# Reading a nanobody interface with RIN2

The target, from human Ras and Rab interactor 2 (RIN2): FQNYLRVAFQEVNSGCTGKTLLVRPYITTEDVCQICAEKFKVGDPEEYSLFLFVDETWQQLAEDTYPQKIKAELHSRPQPHIFHFVYKRIKN

The starting nanobody: QLQLQESGPGLVKPSETLSLTCTVSGDSISSRSYYWGWIRQPPGKGLEWIGRIYHSGSTYYNPSLQNRVTISVDTSKNQFSLKLSSVTAADTAVYYCARHKGYSYGRTPEFDYRGQGTLVTVSS

The predicted pose of the binder on its target:
Amino acid sequence: FQNYLRVAFQEVNSGCTGKTLLVRPYITTEDVCQICAEKFKVGDPEEYSLFLFVDETWQQLAEDTYPQKIKAELHSRPQPHIFHFVYKRIKN
Amino acid sequence: QLQLQESGPGLVKPSETLSLTCTVSGDSISSRSYYWGWIRQPPGKGLEWIGRIYHSGSTYYNPSLQNRVTISVDTSKNQFSLKLSSVTAADTAVYYCARHKGYSYGRTPEFDYRGQGTLVTVSS
């Protein structure tokens, strides 16, 4: 699990698709966004960011955060939580 | 050098809204790397995290307070704000604004800079 990160790609006029990324354990959100821009072939990467959806709320992840650490913290909670990392437009 | 300064009324009546502003100087609030947050310390008690905001307007609040908290950002003024509604005497505290390091879900985030703090008293 520590070498994999599932990221959904959400676009305004289409459904969600997802990819499982092979990543280093200490990958930053900035690096994940760079990988997503390439993998999902977005032409305007500055308009996208990585978001966390958990507990029915959206949070934009700052570039100096660590999705693998966030995932580990969420998995360590007493109750299982459904959460998604979503690469999507900032203004959507 | 980065400085954070709280401002707002020091006295608020019960049931009203506490409103504070943090002015950031020496750096831009539009940082892609950091969150901006509020913490408080009631007299004789430990620190309590209130919530945080990213420069885009994305927020996350302490679940115990989320029904009463609004944090906003004004990038043109390099400021962010706290509104806490329906206050009681239990909301009397020293309030600090701060810059967060990293992500912290459900815990007090680590801060690398904070203001001097401002005492807000809730009293009739």
């Amino acid at each position: 699990f520590q070498n994999y990160l599932r990221v959904a790609f959400q676009e305004v006029n289409s459904g969600c698709t997802g990819k499982t990324l092979l990543v280093r354990p200490y990958i930053t959100t900035e690096d994940v966004c760079q990988i997503c821009a390439e993998k999902f072939k977005v032409g305007d990467p500055e308009e996208y960011s990585l978001f966390l959806f958990v507990d029915e709320t959206w949070q934009q992840l700052a570039e100096d955060t660590y999705p693998q650490k966030i995932k580990a913290e969420l998995h360590s909670r007493p109750q299982p939580h459904i959460f998604h990392f979503v690469y999507k437009r900032i203004k959507n | 050098q980065l400085q954070l300064q709280e401002s707002g009324p020091g006295l608020v009546k019960p049931s009203e809204t506490l409103s504070l502003t943090c002015t950031v100087s020496g750096d831009s609030i539009s940082s892609r790397s950091y969150y901006w947050g509020w913490i408080r310390q009631p007299p004789g008690k430990g620190l309590e995290w209130i919530g945080r905001i990213y420069h885009s307007g994305s927020t996350y609040y302490n679940p115990s307070l989320q029904n009463r908290v609004t944090i906003s950002v004004d990038t043109s003024k390099n400021q962010f704000s706290l509104k806490l509604s329906s206050v009681t005497a239990a909301d009397t505290a020293v309030y600090y604004c701060a810059r967060h390091k990293g992500y912290s879900y459900g815990r007090t985030p680590e801060f690398d800079y904070r203001g001097q703090g401002t005492l807000v008293t809730v009293s009739s």

The site centres on a RIN2 strand and loop running from Thr57 to Thr65. Nearby lie hydrophobic Leu52, Val54, Ile70 and Leu74, and charged Asp55, Glu73 and Arg77. At the start, the binder's CDR1 and CDR2 loops meet target residues 59 to 63, while CDR3 reaches the hydrophobic patch.

Numbering is sequential along each chain and follows no antibody scheme, and all substitutions are in the binder. Every structure and outcome here is computed, and none rests on a binding measurement.

## Around the central strand and loop

What happens when Tyr35 to Leu in CDR1 is paired with Arg107 to His in CDR3?

Prediction: The mutant ranks worse than the start, which is kept. Tyr35 hydrogen-bonds to the backbone of target Gln60 and Ala62, and Arg107 forms a salt bridge with target Glu73. Leucine has no hydroxyl and histidine is mostly uncharged, so either could be responsible, but the mutant cannot be placed reliably on RIN2.

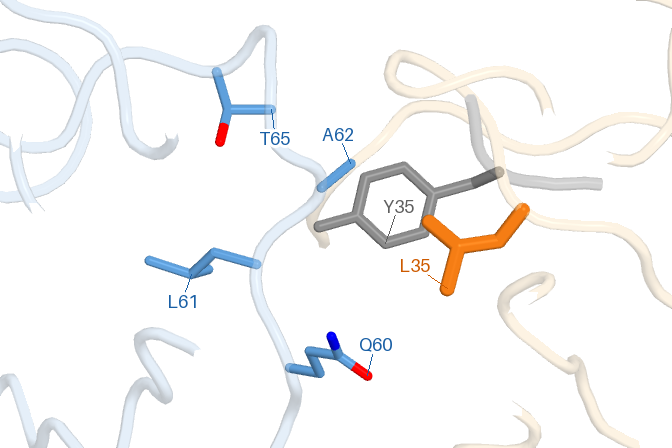
Tyr35 to Leu, with the old side chain gray, the new one orange, and target Gln60, Leu61, Ala62 and Thr65 blue. Here and below, any dashes link polar atoms that lie close in one sampled model; the text follows the consensus of the predictions, so the two can differ.

How do Arg52 to His and His55 to Lys, both in CDR2, fare?

Prediction: Predicted affinity rises, making this the best design so far. His52 preserves the hydrogen bond to target Gln59, and Lys55 forms a salt bridge with target Glu63 where histidine had no lasting contact. Binder Arg32 also gains contacts with target Glu30 and Asp64, though binder Ser58 loses its bond to the Gln60 backbone. The credit belongs to the pair.

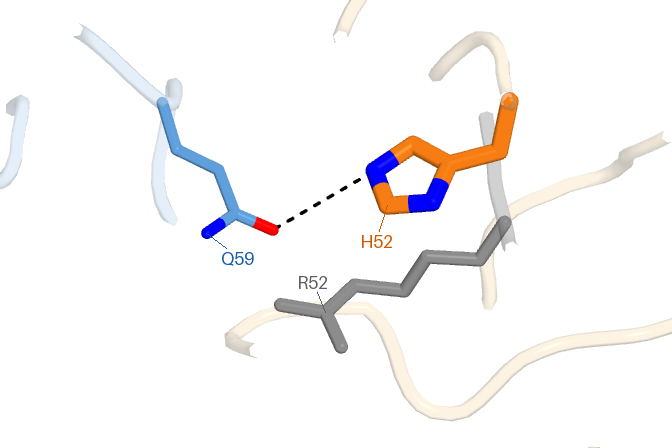
Arg52 to His beside target Gln59.

What follows from Asp27 to Gly in CDR1, Ser56 to Thr in CDR2 and Asn67 to Asp in the framework?

Prediction: The ranking is about level, so none is kept. Thr56 retains serine's hydrogen bond to target Gln60 and adds packing against it, with no net benefit in this combination. Positions 27 and 67 stay out of steady contact.

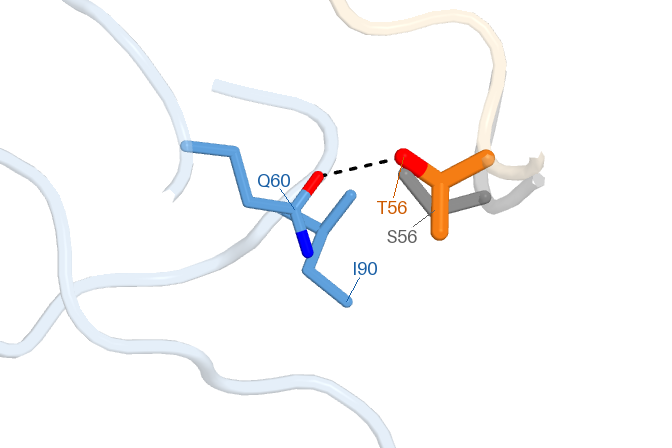
Ser56 to Thr with target Gln60 and Ile90.

## CDR3 and the periphery

What do Tyr103 to Leu and Ser104 to Asn do in CDR3?

Prediction: Predicted affinity holds roughly steady, and the pair is set aside. Tyr103 lies against target Ile70 and hydrogen-bonds to Glu73 and Gln59. Leu103 gives up those bonds but nestles against Gln59, Leu61 and Ile70, while Asn104 supplies a backbone hydrogen bond to Gln59. Gains and losses may cancel.

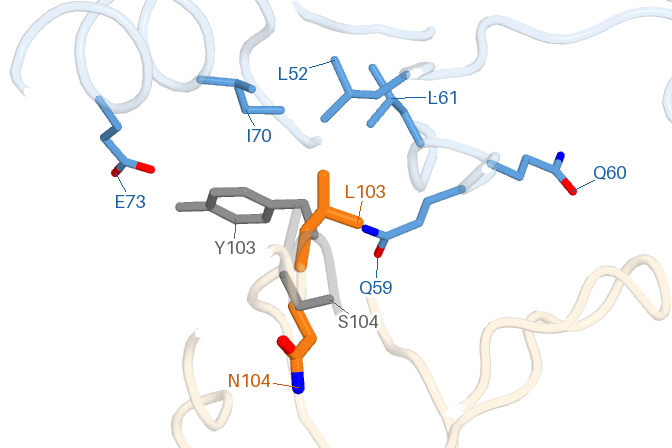
Tyr103 to Leu and Ser104 to Asn among target Gln59, Leu61, Ile70 and Glu73.

What about framework Asn67 to Asp with Thr108 to Val in CDR3?

Prediction: This mutant ranks worse and is dropped. Neither position touches RIN2 consistently, before or after, so direct contacts do not explain it. The effect may be indirect: binder Arg32 lets go of target Asp64, and binder Tyr54 loses a hydrogen bond to the Glu63 backbone.

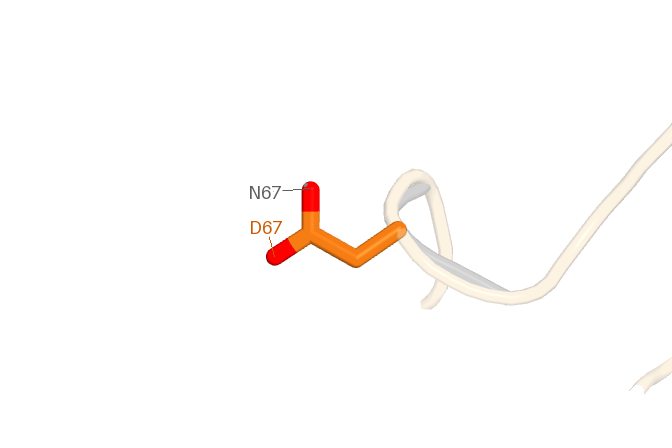
Asn67 to Asp, with the old binder laid onto the new pose and no target residue near enough to draw.

How does Ser56 to Thr combine with Ser104 to Val?

Prediction: Predicted affinity falls sharply, and the best design so far stands. No dependable bound arrangement emerges. Thr56 was tolerated earlier, which points to Val104 or the combination, although the light contact of Ser104 with target Gln59 offers no clear reason.

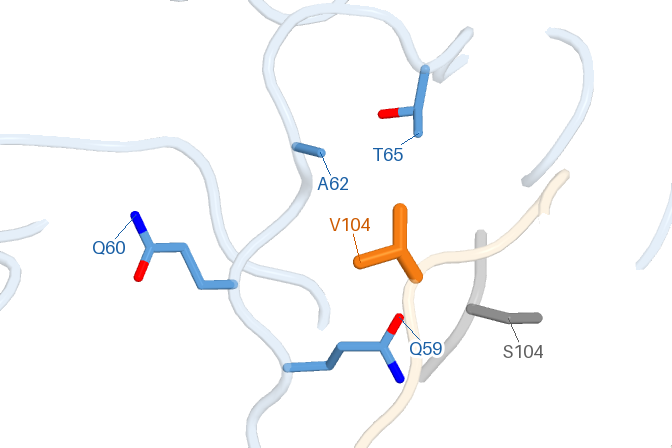
Ser104 to Val near target Gln59, Gln60, Ala62 and Thr65, with the old binder laid onto the new pose.

Where do Asp27 to Gly, Lys55 to His and Ser104 to Leu leave the design?

Prediction: It ranks about the same, and nothing carries forward. The salt bridge from position 55 to target Glu63 disappears, as do the Arg32 contacts with target Glu30 and Asp64. Binder Lys101 now pairs with Asp64, perhaps compensating. Gly27 and Leu104 make no lasting contact.

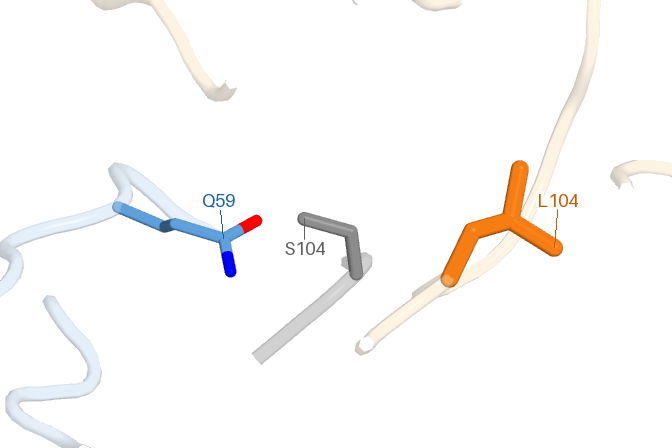
Ser104 to Leu near target Gln59.

## The strand edge and the hydrophobic patch

What is the effect of Asp27 to Gly together with Lys55 to Tyr and Ser58 to Asn in CDR2?

Prediction: The mutant ranks better, and all three are kept. Ser58 only rested against target Gln60, whereas the longer Asn58 also hydrogen-bonds to its backbone. Binder Tyr103 gains contacts with target Leu52 and Gln59. Gly27 and Tyr55 have no steady partner, so the lost Lys55 salt bridge appears dispensable.

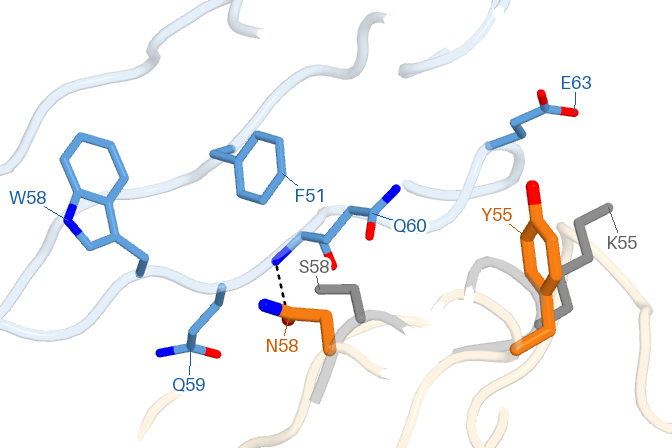
Ser58 to Asn and Lys55 to Tyr with target Phe51, Trp58, Gln59, Gln60 and Glu63.

What comes of Ser33 to Thr in CDR1 plus Tyr103 to Phe?

Prediction: Predicted affinity is little changed, and neither is adopted. Phe103 loses the hydrogen bond to target Gln59 and the contact with Thr65, but still sits against Leu52, Gln59, Leu61 and Ile70. This suggests that the hydroxyl matters little. Position 33 grazes target Ala62 and Asp64 either way.

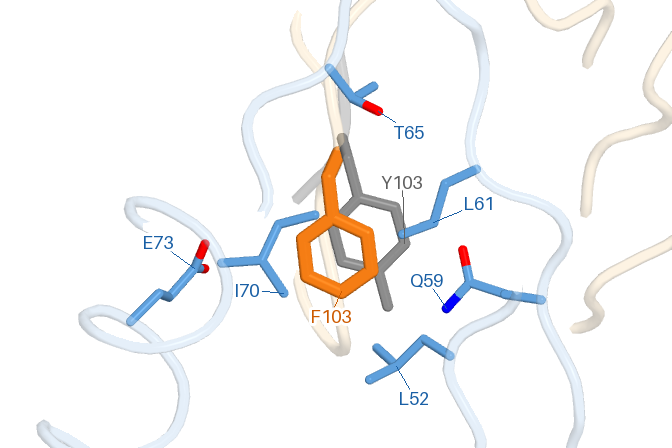
Tyr103 to Phe among target Leu52, Gln59, Leu61, Thr65, Ile70 and Glu73.

What does Asn58 to Ser do alone?

Prediction: Predicted affinity falls, so Asn58 stays. Serine here keeps the hydrogen bond to the target Gln60 backbone but no longer packs against that residue, and binder Tyr103 loses its hold on target Gln59 and Leu61. This single substitution isolates a benefit of asparagine, plausibly from bonding and packing at once.

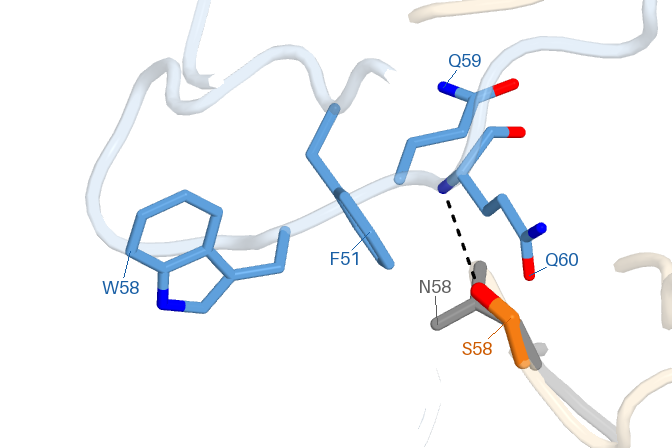
Asn58 to Ser beside target Phe51, Trp58, Gln59 and Gln60.

How do framework Gln66 to Lys and Asn67 to Asp fare alongside Ser104 to Ile?

Prediction: The ranking hardly moves, and the set is left behind. Lys66 brushes target Thr57 and Ile104 brushes target Gln59, while binder Tyr103 loses contact with Gln59 and Leu61. Isoleucine branches just as valine does, so branching alone cannot explain the Val104 mutant.

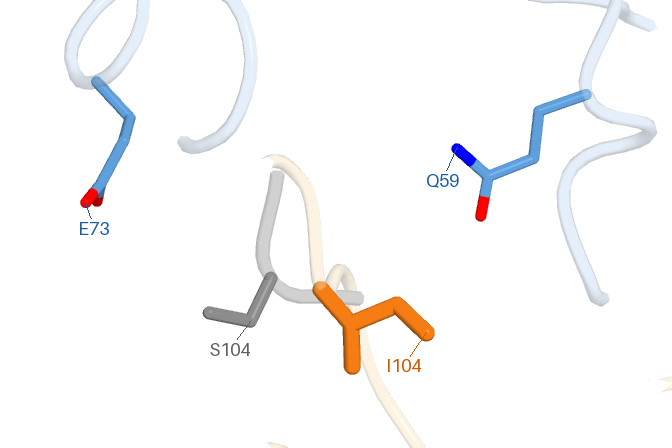
Ser104 to Ile with target Gln59 and Glu73.

What happens with Tyr103 to Trp alone?

Prediction: Predicted affinity stays about level, and tyrosine remains. The larger ring keeps target Leu52, Gln59 and Ile70, including a hydrogen bond to Gln59, and trades Leu61 and Thr65 for Glu73 and Leu74. The patch seems to accept extra bulk without rewarding it.

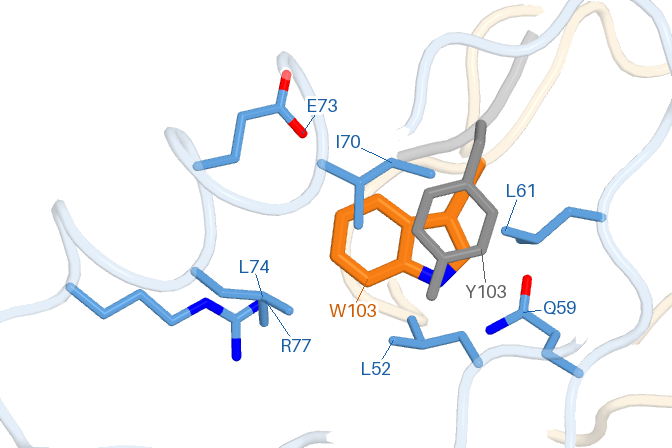
Tyr103 to Trp among target Leu52, Gln59, Ile70, Glu73 and Leu74.

What if Ser33 to Thr, Ser56 to Thr and Tyr103 to Phe come together?

Prediction: The mutant ranks slightly better and becomes the best design so far. Thr56 keeps the hydrogen bond to target Gln60 and, with its extra methyl group, packs against Gln60 and Ile90. Phe103 meets target Leu52, Gln59 and Ile70, and Thr33 remains marginal. Those two substitutions were neutral without Thr56, so it probably supplies the small gain, though it brought no net gain in earlier combinations.

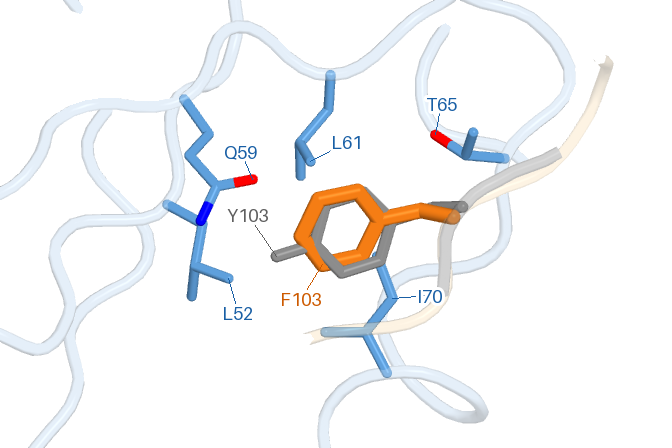
Tyr103 to Phe with target Leu52, Gln59, Leu61, Thr65 and Ile70.

## The rim near Asp55

How does the design respond to Gly106 to Asn in CDR3?

Prediction: Predicted affinity rises, and Asn106 is carried forward. Glycine had no steady contact and asparagine only skims target Asp55, too little to account for the gain. Replacing a flexible glycine might steady the loop, but that is an inference.

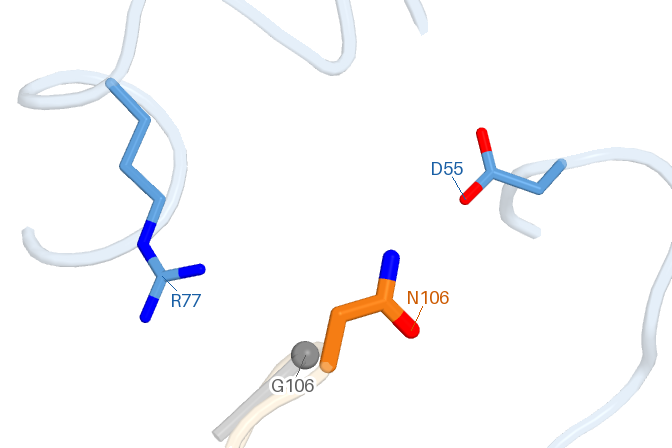
Gly106 to Asn near target Asp55 and Arg77.

## Aromatic residues around the strand

What does Tyr35 to Phe do in CDR1?

Prediction: The mutant ranks far worse and is discarded. It cannot be positioned on RIN2 with confidence. Only a hydroxyl has been removed, which strongly suggests that its hydrogen bonds to the backbone of target Gln60 and Ala62 anchor the interface.

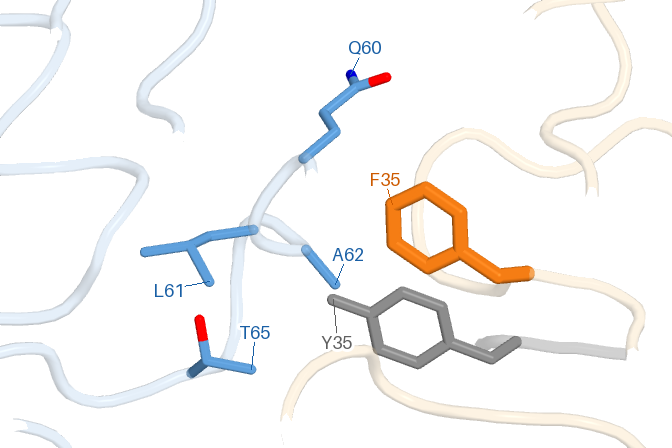
Tyr35 to Phe beside target Gln60, Leu61, Ala62 and Thr65.

What results from Tyr54 to Met and Asn58 to Leu in CDR2, with Phe103 to Met?

Prediction: Predicted affinity falls steeply, and none is kept. Met54 still lies against target Gln60 and Ala62. Leu58 cannot make asparagine's hydrogen bonds to the backbone of target Trp58 and Gln60, and touches Phe51 instead. Position 103 shifts from target Leu52 and Ile70 to Gln59 and Leu61, while binder Lys101 and Tyr105 lose their bonds to target Asp64 and Asp55. Losing Asn58 probably contributes, but the three effects cannot be separated.

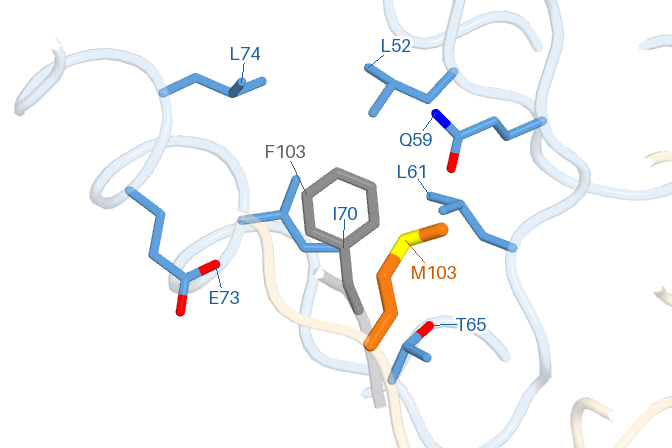
Phe103 to Met among target Leu52, Gln59, Leu61 and Ile70.

## The whole interface

The best design overall is the one that gained Asn106, and it ranks far better than the start. It carries Asp27 to Gly, Ser33 to Thr, Arg52 to His, His55 to Tyr, Ser56 to Thr, Ser58 to Asn, Tyr103 to Phe and Gly106 to Asn.

Its sequence: QLQLQESGPGLVKPSETLSLTCTVSGGSISSRTYYWGWIRQPPGKGLEWIGHIYYTGNTYYNPSLQNRVTISVDTSKNQFSLKLSSVTAADTAVYYCARHKGFSYNRTPEFDYRGQGTLVTVSS

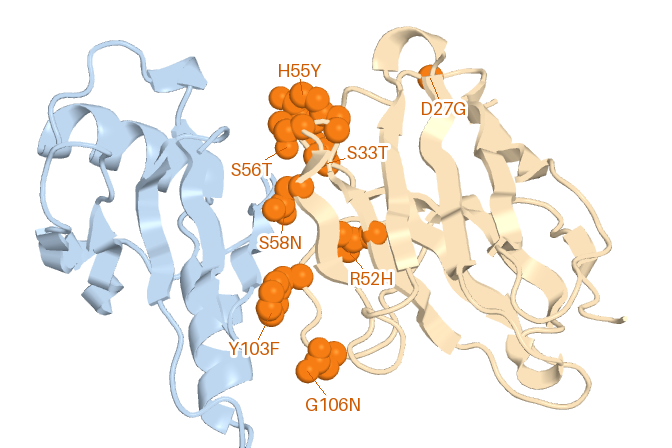
The final complex, with RIN2 pale blue, the binder pale orange and side chains that differ from the start as orange spheres.

The predictions favor a binder that hydrogen-bonds to the RIN2 backbone from Trp58 to Ala62, using tyrosine at 35 and asparagine at 58. Threonine at 56 is mildly preferred beside target Gln60 and Ile90. Binder Tyr54 and Tyr60 pack along the same stretch, and positive Arg32 and Lys101 pair with target Glu63 and Asp64.

Over the hydrophobic patch, they favor a large nonpolar or aromatic side chain at 103, with little to choose among Phe, Tyr and Trp. Binder Tyr105 covers target Val54 and Leu74 and bonds to Asp55, and asparagine is preferred to glycine at 106. They disfavor removing the Tyr35 hydroxyl or shortening Asn58 to serine, as well as the combinations Thr56 with Val104, Asp67 with Val108, and Met54 with Leu58 and Met103.